Target: putative LuxR-family transcriptional regulator from Actinomycetes, possibly a single domain of it.

Target sequence: MTRRLIHTFAQGAPHVPSATGALGQLTPREREVLLKISSGLTNAEIGAELGVTTGTVKTHVNDLLSKLGLRDRVQATILAYESGLVRPRPSRQT

Starting minibinder: SEAERLRYLRRFSREADRFFREAARLDDAEALERLADRVVRSRRRQVERVRREIGAEIIVRNAEILFGDLAEEIRARAAAQ

Modelled complex:
């Protein structure tokens, strides 16, 4: 019944490195590719939007995965959601 | 919702990891081709489930791309055997 607020005041600075810090190491192009991956675009569709080849997009994807320590695009999408880089649509019902 | 989307994405990641681990234990081209066929079948089932249960097309596309890429990688390894 009583819903006590989980304390939100500062508990101290985090000491553990996070994948969020690795997101800061992405180039602007890599960040752009990550956002498009998170939106469900194929490499070919990303290439069409960016004016580059699918092969170039694959290179960008491999580079960003390596920097983030991730295996595949779905892991990258999960990270983007968990880190707040991708905002869900708040106006949808539910 | 975001929580539902993450739940399905995490399920896809676990399923892909299982297939990847199975592929790593195989060095026979025919066995790898059969595994790739199973990955393609899993892709179809995962897509149908997501469409039926939450209808989130972005999640559907992520499953299609992930498992399609995985099957392609497994088949490439089979060809290299």
């Amino acid at each position: 019944m009583t819903r006590r607020l989980i304390h939100t005041f500062a508990q101290g600075a985090p000491h553990v490195p996070s994948a969020t810090g690795a997101l800061g190491q992405l180039t602007p192009r890599e960040r752009e590719v990550l956002l498009k991956i998170s939106s469900g675009l194929t490499n070919a569709e990303i290439g069409a939007e960016l004016g580059v080849t699918t092969g170039t997009v694959k290179t960008h994807v491999n580079d960003l995965l390596s920097k983030l320590g991730l295996r595949d695009r779905v892991q990258a999408t999960i990270l983007a959601y968990e880190s707040g880089l991708v905002r869900p649509r708040p106006s949808r019902q539910t | 919702s975001e929580a539902e989307r993450l739940r399905y994405l995490r399920r896809f990641s676990r399923e892909a990891d299982r297939f990847f681990r199975e592929a790593a234990r195989l060095d026979d081209a025919e066995a790898l081709e059969r595994l790739a066929d199973r990955v393609v079948r899993s892709r179809r089932r995962q897509v149908e489930r997501v469409r039926r249960e939450i209808g989130a097309e972005i999640i559907v596309r992520n499953a299609e791309i992930l498992f399609g890429d995985l099957a392609e990688e497994i088949r490439a390894r089979a060809a290299a055997q």

All structures and binding effects described here were computed, not measured.

## Mutant 1: Leu66Ile

Leu66Ile replaced a leucine in the binder's third helix that packed against target Asp72 and Val74. The predicted call was a large reduction in binding, and the starting design remained the baseline. The mutant could not be placed on the target with confidence. Isoleucine branches at the beta carbon, next to the backbone, which may have suited this helical site poorly.

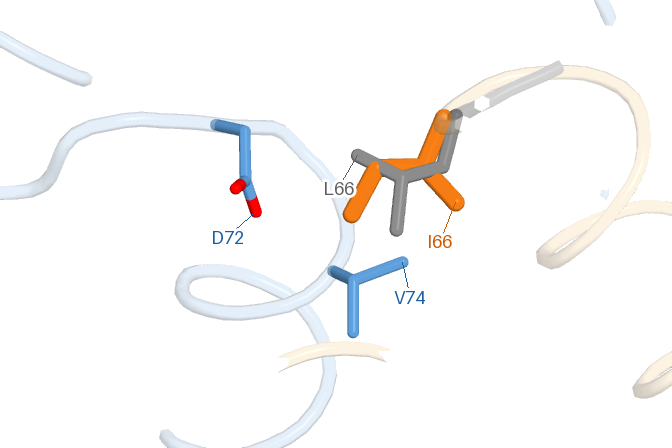
Leu66Ile overlaid on the earlier design's pose near Asp72 and Val74, with the old side chain gray, the new one orange and target residues blue. Throughout, dashed lines are the polar contacts of just the one model drawn; some don't hold up in repeat predictions, and the text doesn't count them.

## Mutant 2: Phe20Ile

Phe20, in the binder's first helix, had no consistent contact with the target. Phe20Ile strengthened predicted binding and became the baseline. Ile20 packed against target Leu5, Phe9 and Arg71. Binder Arg21 and Ala23 also reached target Phe9 and Ile6, respectively, and binder Arg5 gained a hydrogen bond to target Tyr81. Removing the bulky ring may have let the target's hydrophobic N-terminal helix settle against the binder.

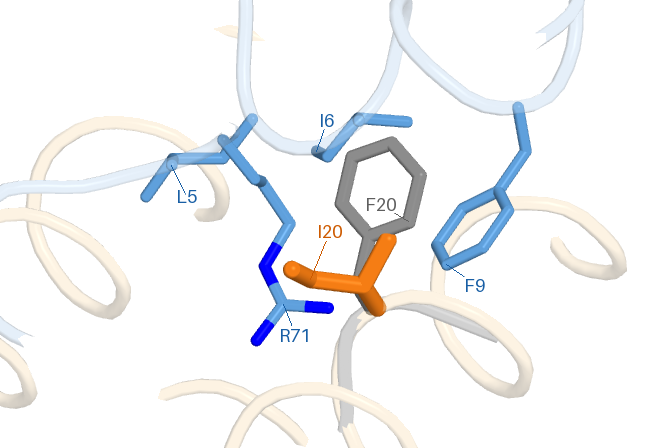
Phe20Ile with target Leu5, Ile6, Phe9 and Arg71, the old binder overlaid on the new pose.

## Mutant 3: Phe12Tyr

Phe12Tyr added a hydroxyl to a first-helix ring that only grazed target Val74. With it in place, predicted binding was weaker than for the baseline. Tyr12 still grazed Val74, and binder Glu2 gained a contact with target Pro88. Neither observation explained the loss.

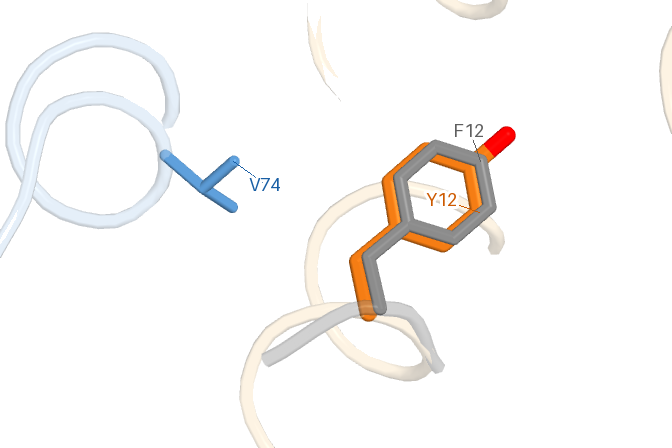
Phe12Tyr beside target Val74.

## Mutant 4: Arg5Thr

Arg5Thr replaced a first-helix arginine that lay against target Tyr81 and hydrogen-bonded to it. The predicted outcome, relative to the baseline, was a loss. Thr5 still packed on Tyr81 but made no hydrogen bond, and binder Glu2 lost contact with that ring. A short, beta-branched side chain probably served this end of the helix less well than a long, basic one.

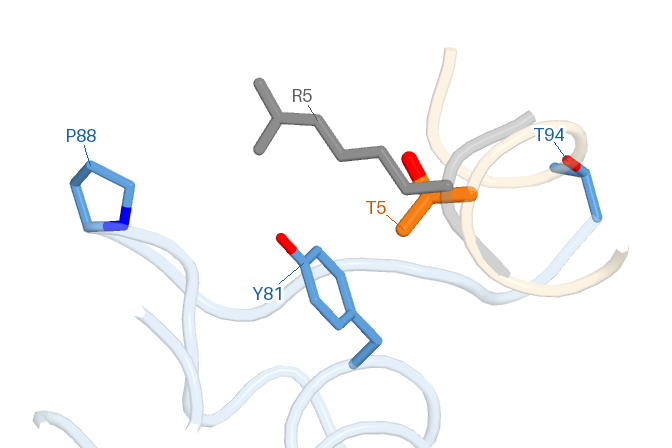
Arg5Thr with target Tyr81, Pro88 and Thr94.

## Mutant 5: Ala16Asp

Ala16Asp put an acid where the binder's first helix only brushed target Arg71. The prediction was sharply reduced binding. Asp16 sat close to target Asp72, the binder shifted, and its Glu2, Arg5 and Leu6 all lost contacts with target Tyr81. Repulsion between the two carboxylates was the likely cause, despite the arginine nearby.

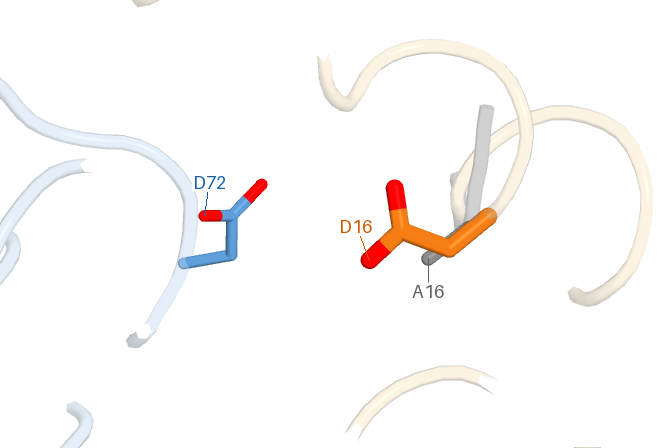
Ala16Asp near target Asp72, the old binder overlaid on the new pose.

## Mutant 6: Leu9Trp

Binder Leu9, in the first helix, packed among target Val74, Thr77, Ile78 and Tyr81. Leu9Trp greatly weakened predicted binding. Trp9 kept the first three contacts but lost Tyr81, as did binder Arg5 and Leu6. New contacts from binder Asn62 to the target's Ile37 backbone and from binder Arg77 to target Ile6 did not compensate. The indole was probably too large for a site that leucine already filled.

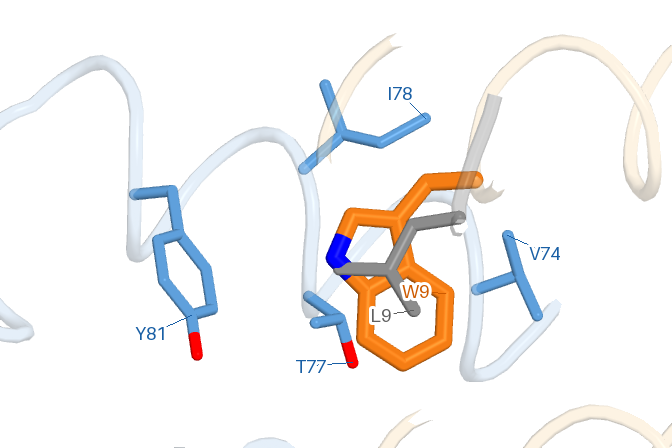
Leu9Trp among target Val74, Thr77, Ile78 and Tyr81.

## Mutant 7: Asn62Lys

Asn62Lys replaced a third-helix asparagine that hydrogen-bonded to target Arg73 and Thr77. With lysine there, predicted binding was far weaker than for the baseline. Lys62 bonded instead to the backbone of target Ile37 and Ser38 and packed on Thr77. Binder Leu9 lost target Thr77 and Tyr81, and binder Arg5 lost its bond to Tyr81. A long, charged side chain near target Arg73 may have been hard to accommodate without disturbing the first helix.

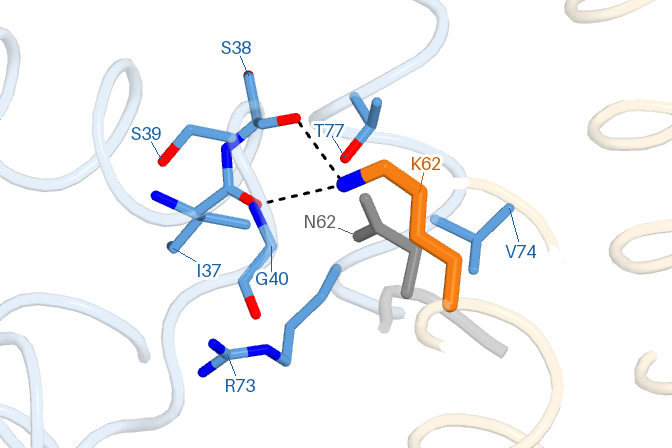
Asn62Lys with target Ile37 to Gly40, Arg73, Val74 and Thr77.

## Mutant 8: Asp17Thr

Asp17Thr replaced the first-helix partner in a salt bridge with target Arg71. The comparison with the baseline gave a predicted loss. Thr17 hardly reached Arg71, and the pose moved. Binder Phe12 gained packing on target Val74, and binder Ile58 on target Ser38 and Tyr81, while binder Glu2 and Arg5 lost Tyr81 and binder Leu6 lost target Ile78. That rearrangement, perhaps prompted by beta branching, may have mattered more than the missing charge.

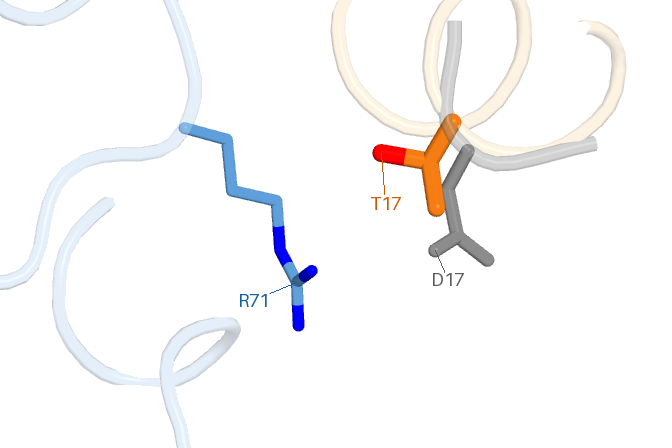
Asp17Thr near target Arg71, the old binder overlaid on the new pose.

## Mutant 9: Leu66Gln

Leu66Gln put a polar side chain in place of the binder leucine resting on target Asp72 and Val74. The predicted call was no real change in binding, and the baseline stood. Gln66 kept both contacts and added a hydrogen bond to Asp72. Glutamine, like leucine, has no beta branch, so shape appeared to matter more here than hydrophobicity.

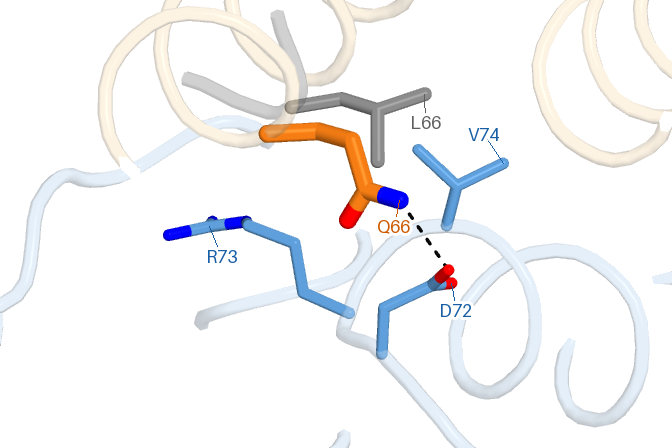
Leu66Gln with target Asp72, Arg73 and Val74.

## Mutant 10: Ala23Ser

Ala23, in the binder's first helix, packed on target Ile6. Ala23Ser left predicted binding essentially as it was and was not kept. Ser23 made no lasting contact, binder Ile20 and Arg21 lost target Phe9, and binder Leu70 lost target Leu5. These individual contacts with the target's N-terminal helix apparently contributed little.

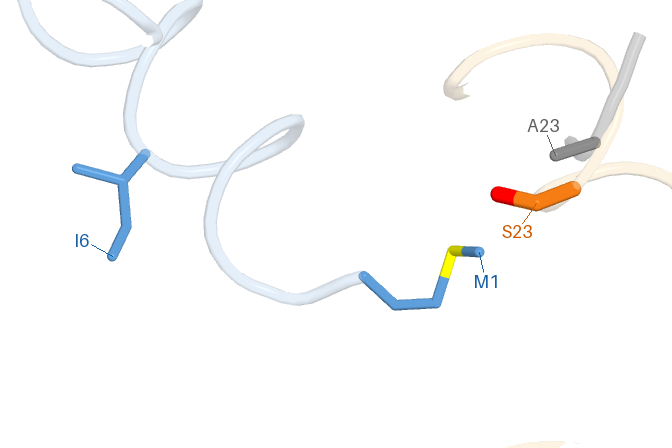
Ala23Ser with target Met1 and Ile6.

## Mutant 11: Leu66Val

Leu66Val shortened the binder side chain lying against target Asp72 and Val74. With valine in place, predicted binding fell below the baseline. Val66 kept Val74 but traded Asp72 for target Arg73, and the contacts of binder Arg5, Arg21 and Ala23 with target Tyr81, Phe9 and Ile6, respectively, were lost. Taken with isoleucine and glutamine, this suggested that beta branching was the liability at position 66.

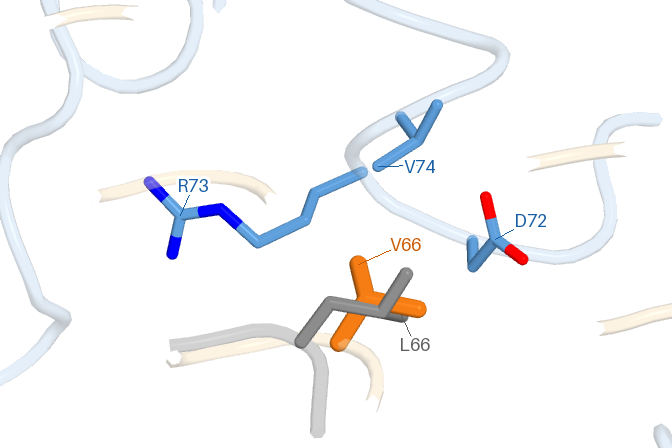
Leu66Val with target Asp72, Arg73 and Val74.

## Mutant 12: Asp17Glu

Asp17Glu lengthened the binder acid that paired with target Arg71. Against the baseline, the predicted outcome was a wash, and aspartate stayed. Glu17 made only a glancing contact with Arg71. Binder Glu2 moved from target Tyr81 to Pro88, which binder Arg5 also reached. The salt bridge therefore looked dispensable.

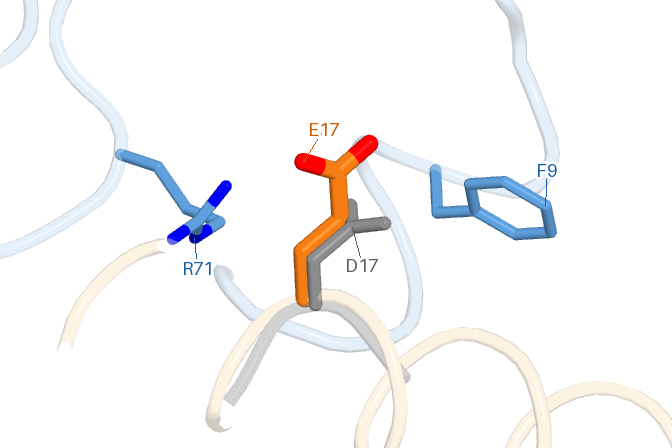
Asp17Glu with target Phe9 and Arg71.

## Mutant 13: Arg21Met

Arg21Met replaced a first-helix arginine that packed on target Phe9. The prediction showed no appreciable effect on binding, so the baseline stood. Met21 packed on the same ring, suggesting that this contact relied on the arginine's aliphatic stem and not its charge.

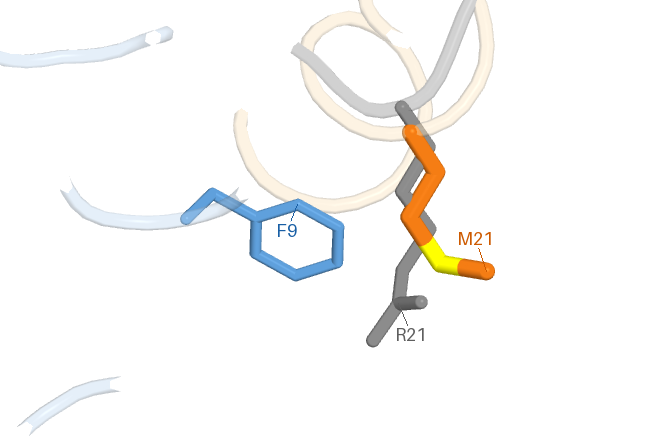
Arg21Met beside target Phe9.

## Mutant 14: Asn62His

Binder Asn62 hydrogen-bonded to target Arg73 and Thr77. Asn62His greatly strengthened predicted binding and became the baseline. His62 bonded to the backbone of target Ser38 and packed on Ser38 and Thr77, while binder Leu9 lost Thr77 and binder Ala23 lost target Ile6. Lysine had also reached that backbone, so the bond alone could not explain the gain. The compact, mostly neutral ring probably filled the space better, and unlike lysine it left the first helix's contacts with target Tyr81 intact.

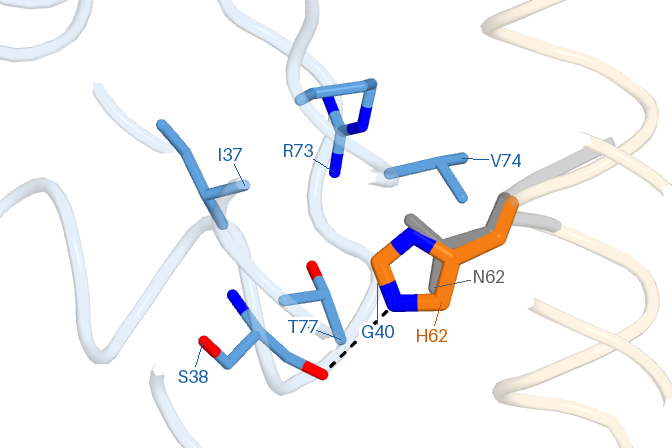
Asn62His with target Ile37, Ser38, Gly40, Arg73, Val74 and Thr77.

## Mutant 15: Arg5Lys

Arg5Lys changed the binder residue that hydrogen-bonded to target Tyr81. With lysine in place, predicted binding roughly matched the baseline, which was retained. Lys5 only skimmed Tyr81, and binder Ala24 gained a contact with target Phe9. Since both lysine and threonine lacked the hydrogen bond, length, charge or helix preference more likely explained their different outcomes.

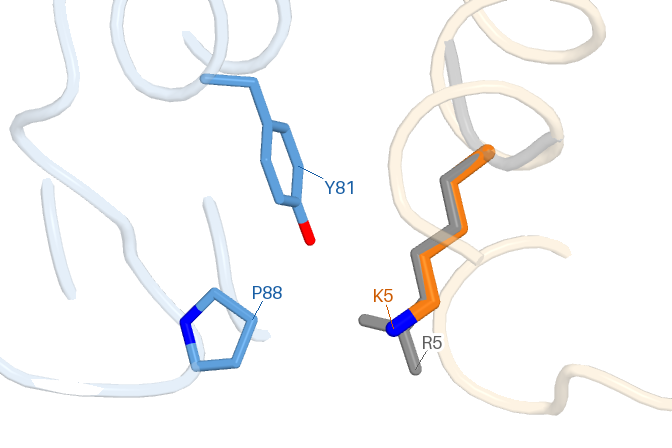
Arg5Lys with target Tyr81 and Pro88.

## Mutant 16: Asp17Leu

Asp17Leu put a hydrophobic residue in place of the binder acid paired with target Arg71. The predicted result was level with the baseline, and the replacement was not kept. Leu17 packed on Arg71, and binder Ser13 gained a hydrogen bond to target Asp72. Packing may have substituted for the ion pair. Of the residues tried here, only beta-branched threonine carried a predicted cost.

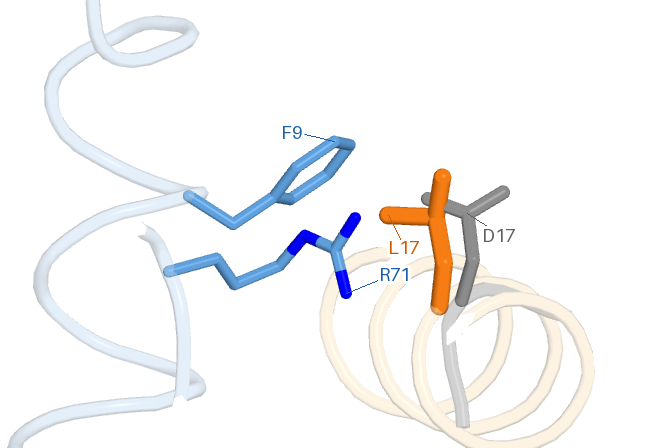
Asp17Leu with target Phe9 and Arg71.

## Mutant 17: Arg77Lys

Arg77Lys changed a residue in the binder's third helix that had no stable target contact. The predicted call was unchanged binding, and the baseline stood. Lys77 just brushed target Ile6, as might be expected for a conservative swap at the rim of the interface.

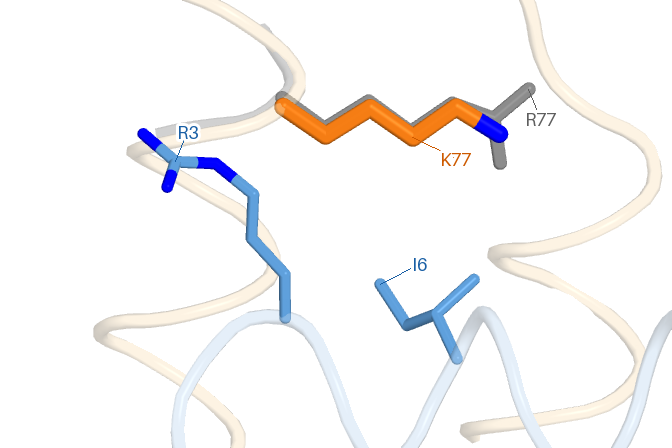
Arg77Lys with target Arg3 and Ile6.

## Mutant 18: Glu72Arg

Binder Glu72, also in the third helix, made no regular contact with the target. Glu72Arg left predicted binding about where it was and was not carried forward. The arginine found no steady partner either, which probably explained why reversing the charge mattered so little.

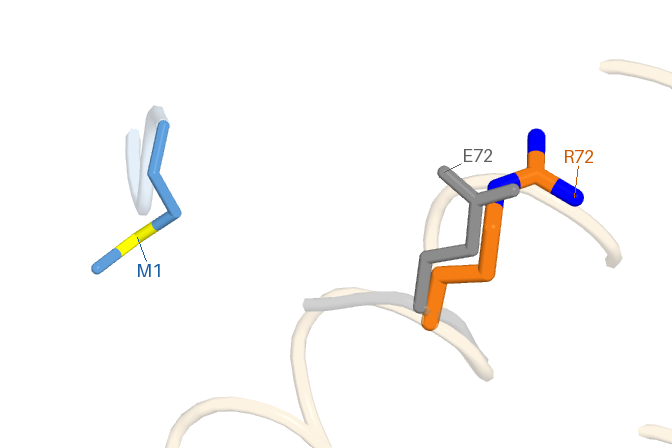
Glu72Arg with target Met1.

## Mutant 19: Ile20Ala

Ile20Ala trimmed a binder side chain that packed on target Leu5 and Arg71. With alanine in place, predicted binding was about the same as for the baseline, and isoleucine stayed. Ala20 lightly touched target Leu5, Ile6 and Phe9. Binder Ser13 bonded to target Asp72 and binder Ala23 regained Ile6, but binder Asp17 came near the like charge of Asp72 and binder Leu6 lost target Glu82. The earlier gain at position 20 thus probably owed more to removing phenylalanine than to isoleucine's own packing.

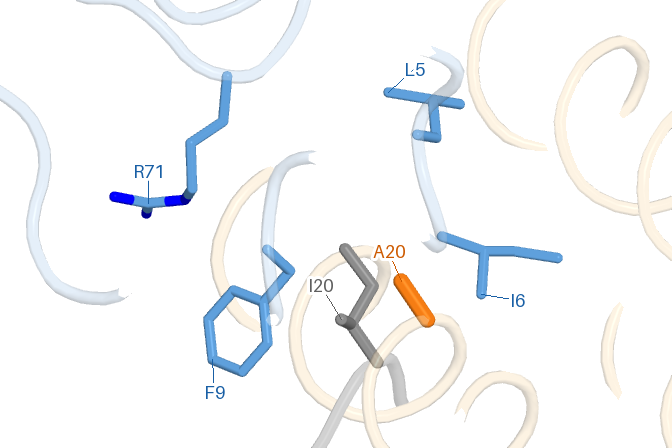
Ile20Ala with target Leu5, Ile6, Phe9 and Arg71.

## Final design and lessons

The best design carried Phe20Ile + Asn62His. It was predicted to bind far better than the starting design, with a confidently modelled interface.

Final sequence: SEAERLRYLRRFSREADRFIREAARLDDAEALERLADRVVRSRRRQVERVRREIGAEIIVRHAEILFGDLAEEIRARAAAQ

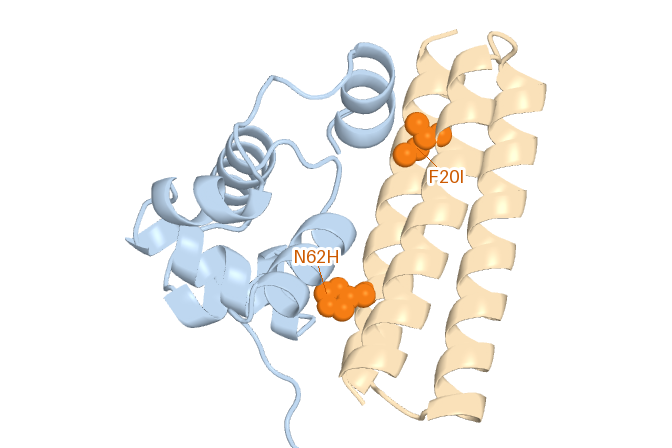
The final complex, with the target pale blue, the binder pale orange and the side chains that differ from the start as orange spheres.

The predictions favored a binder whose first and third helices covered the target's Val74, Thr77, Ile78 and Tyr81 surface. Binder Leu6 and Leu9 supplied hydrophobic packing there, with leucine much preferred to tryptophan at 9. Histidine at 62, against target Ser38 and Thr77, gave the largest predicted gain. Position 66 accepted leucine or glutamine against target Asp72 and Val74, position 5 suited a long, basic residue near target Tyr81, and position 20 favored a small or medium aliphatic residue over phenylalanine.

Binder Arg10 and Arg61 formed salt bridges with target Glu82 and Glu45, binder Ser13 hydrogen-bonded to target Arg71, and binder Ile58 and Ile65 packed on target Ser39 and on Thr42 and Arg73, respectively. These positions, like Leu6, were never varied, so their importance remained untested. Binder positions 21, 23, 72 and 77 tolerated the replacements tried, and 17 did not need its salt bridge.

The predictions argued against an acid at binder position 16 near target Asp72, tyrosine at 12, lysine at 62, and beta-branched residues at 5, 17 and 66. Most of the losses also cost the first helix some contact with target Tyr81, making that ring a useful place to check in any new model.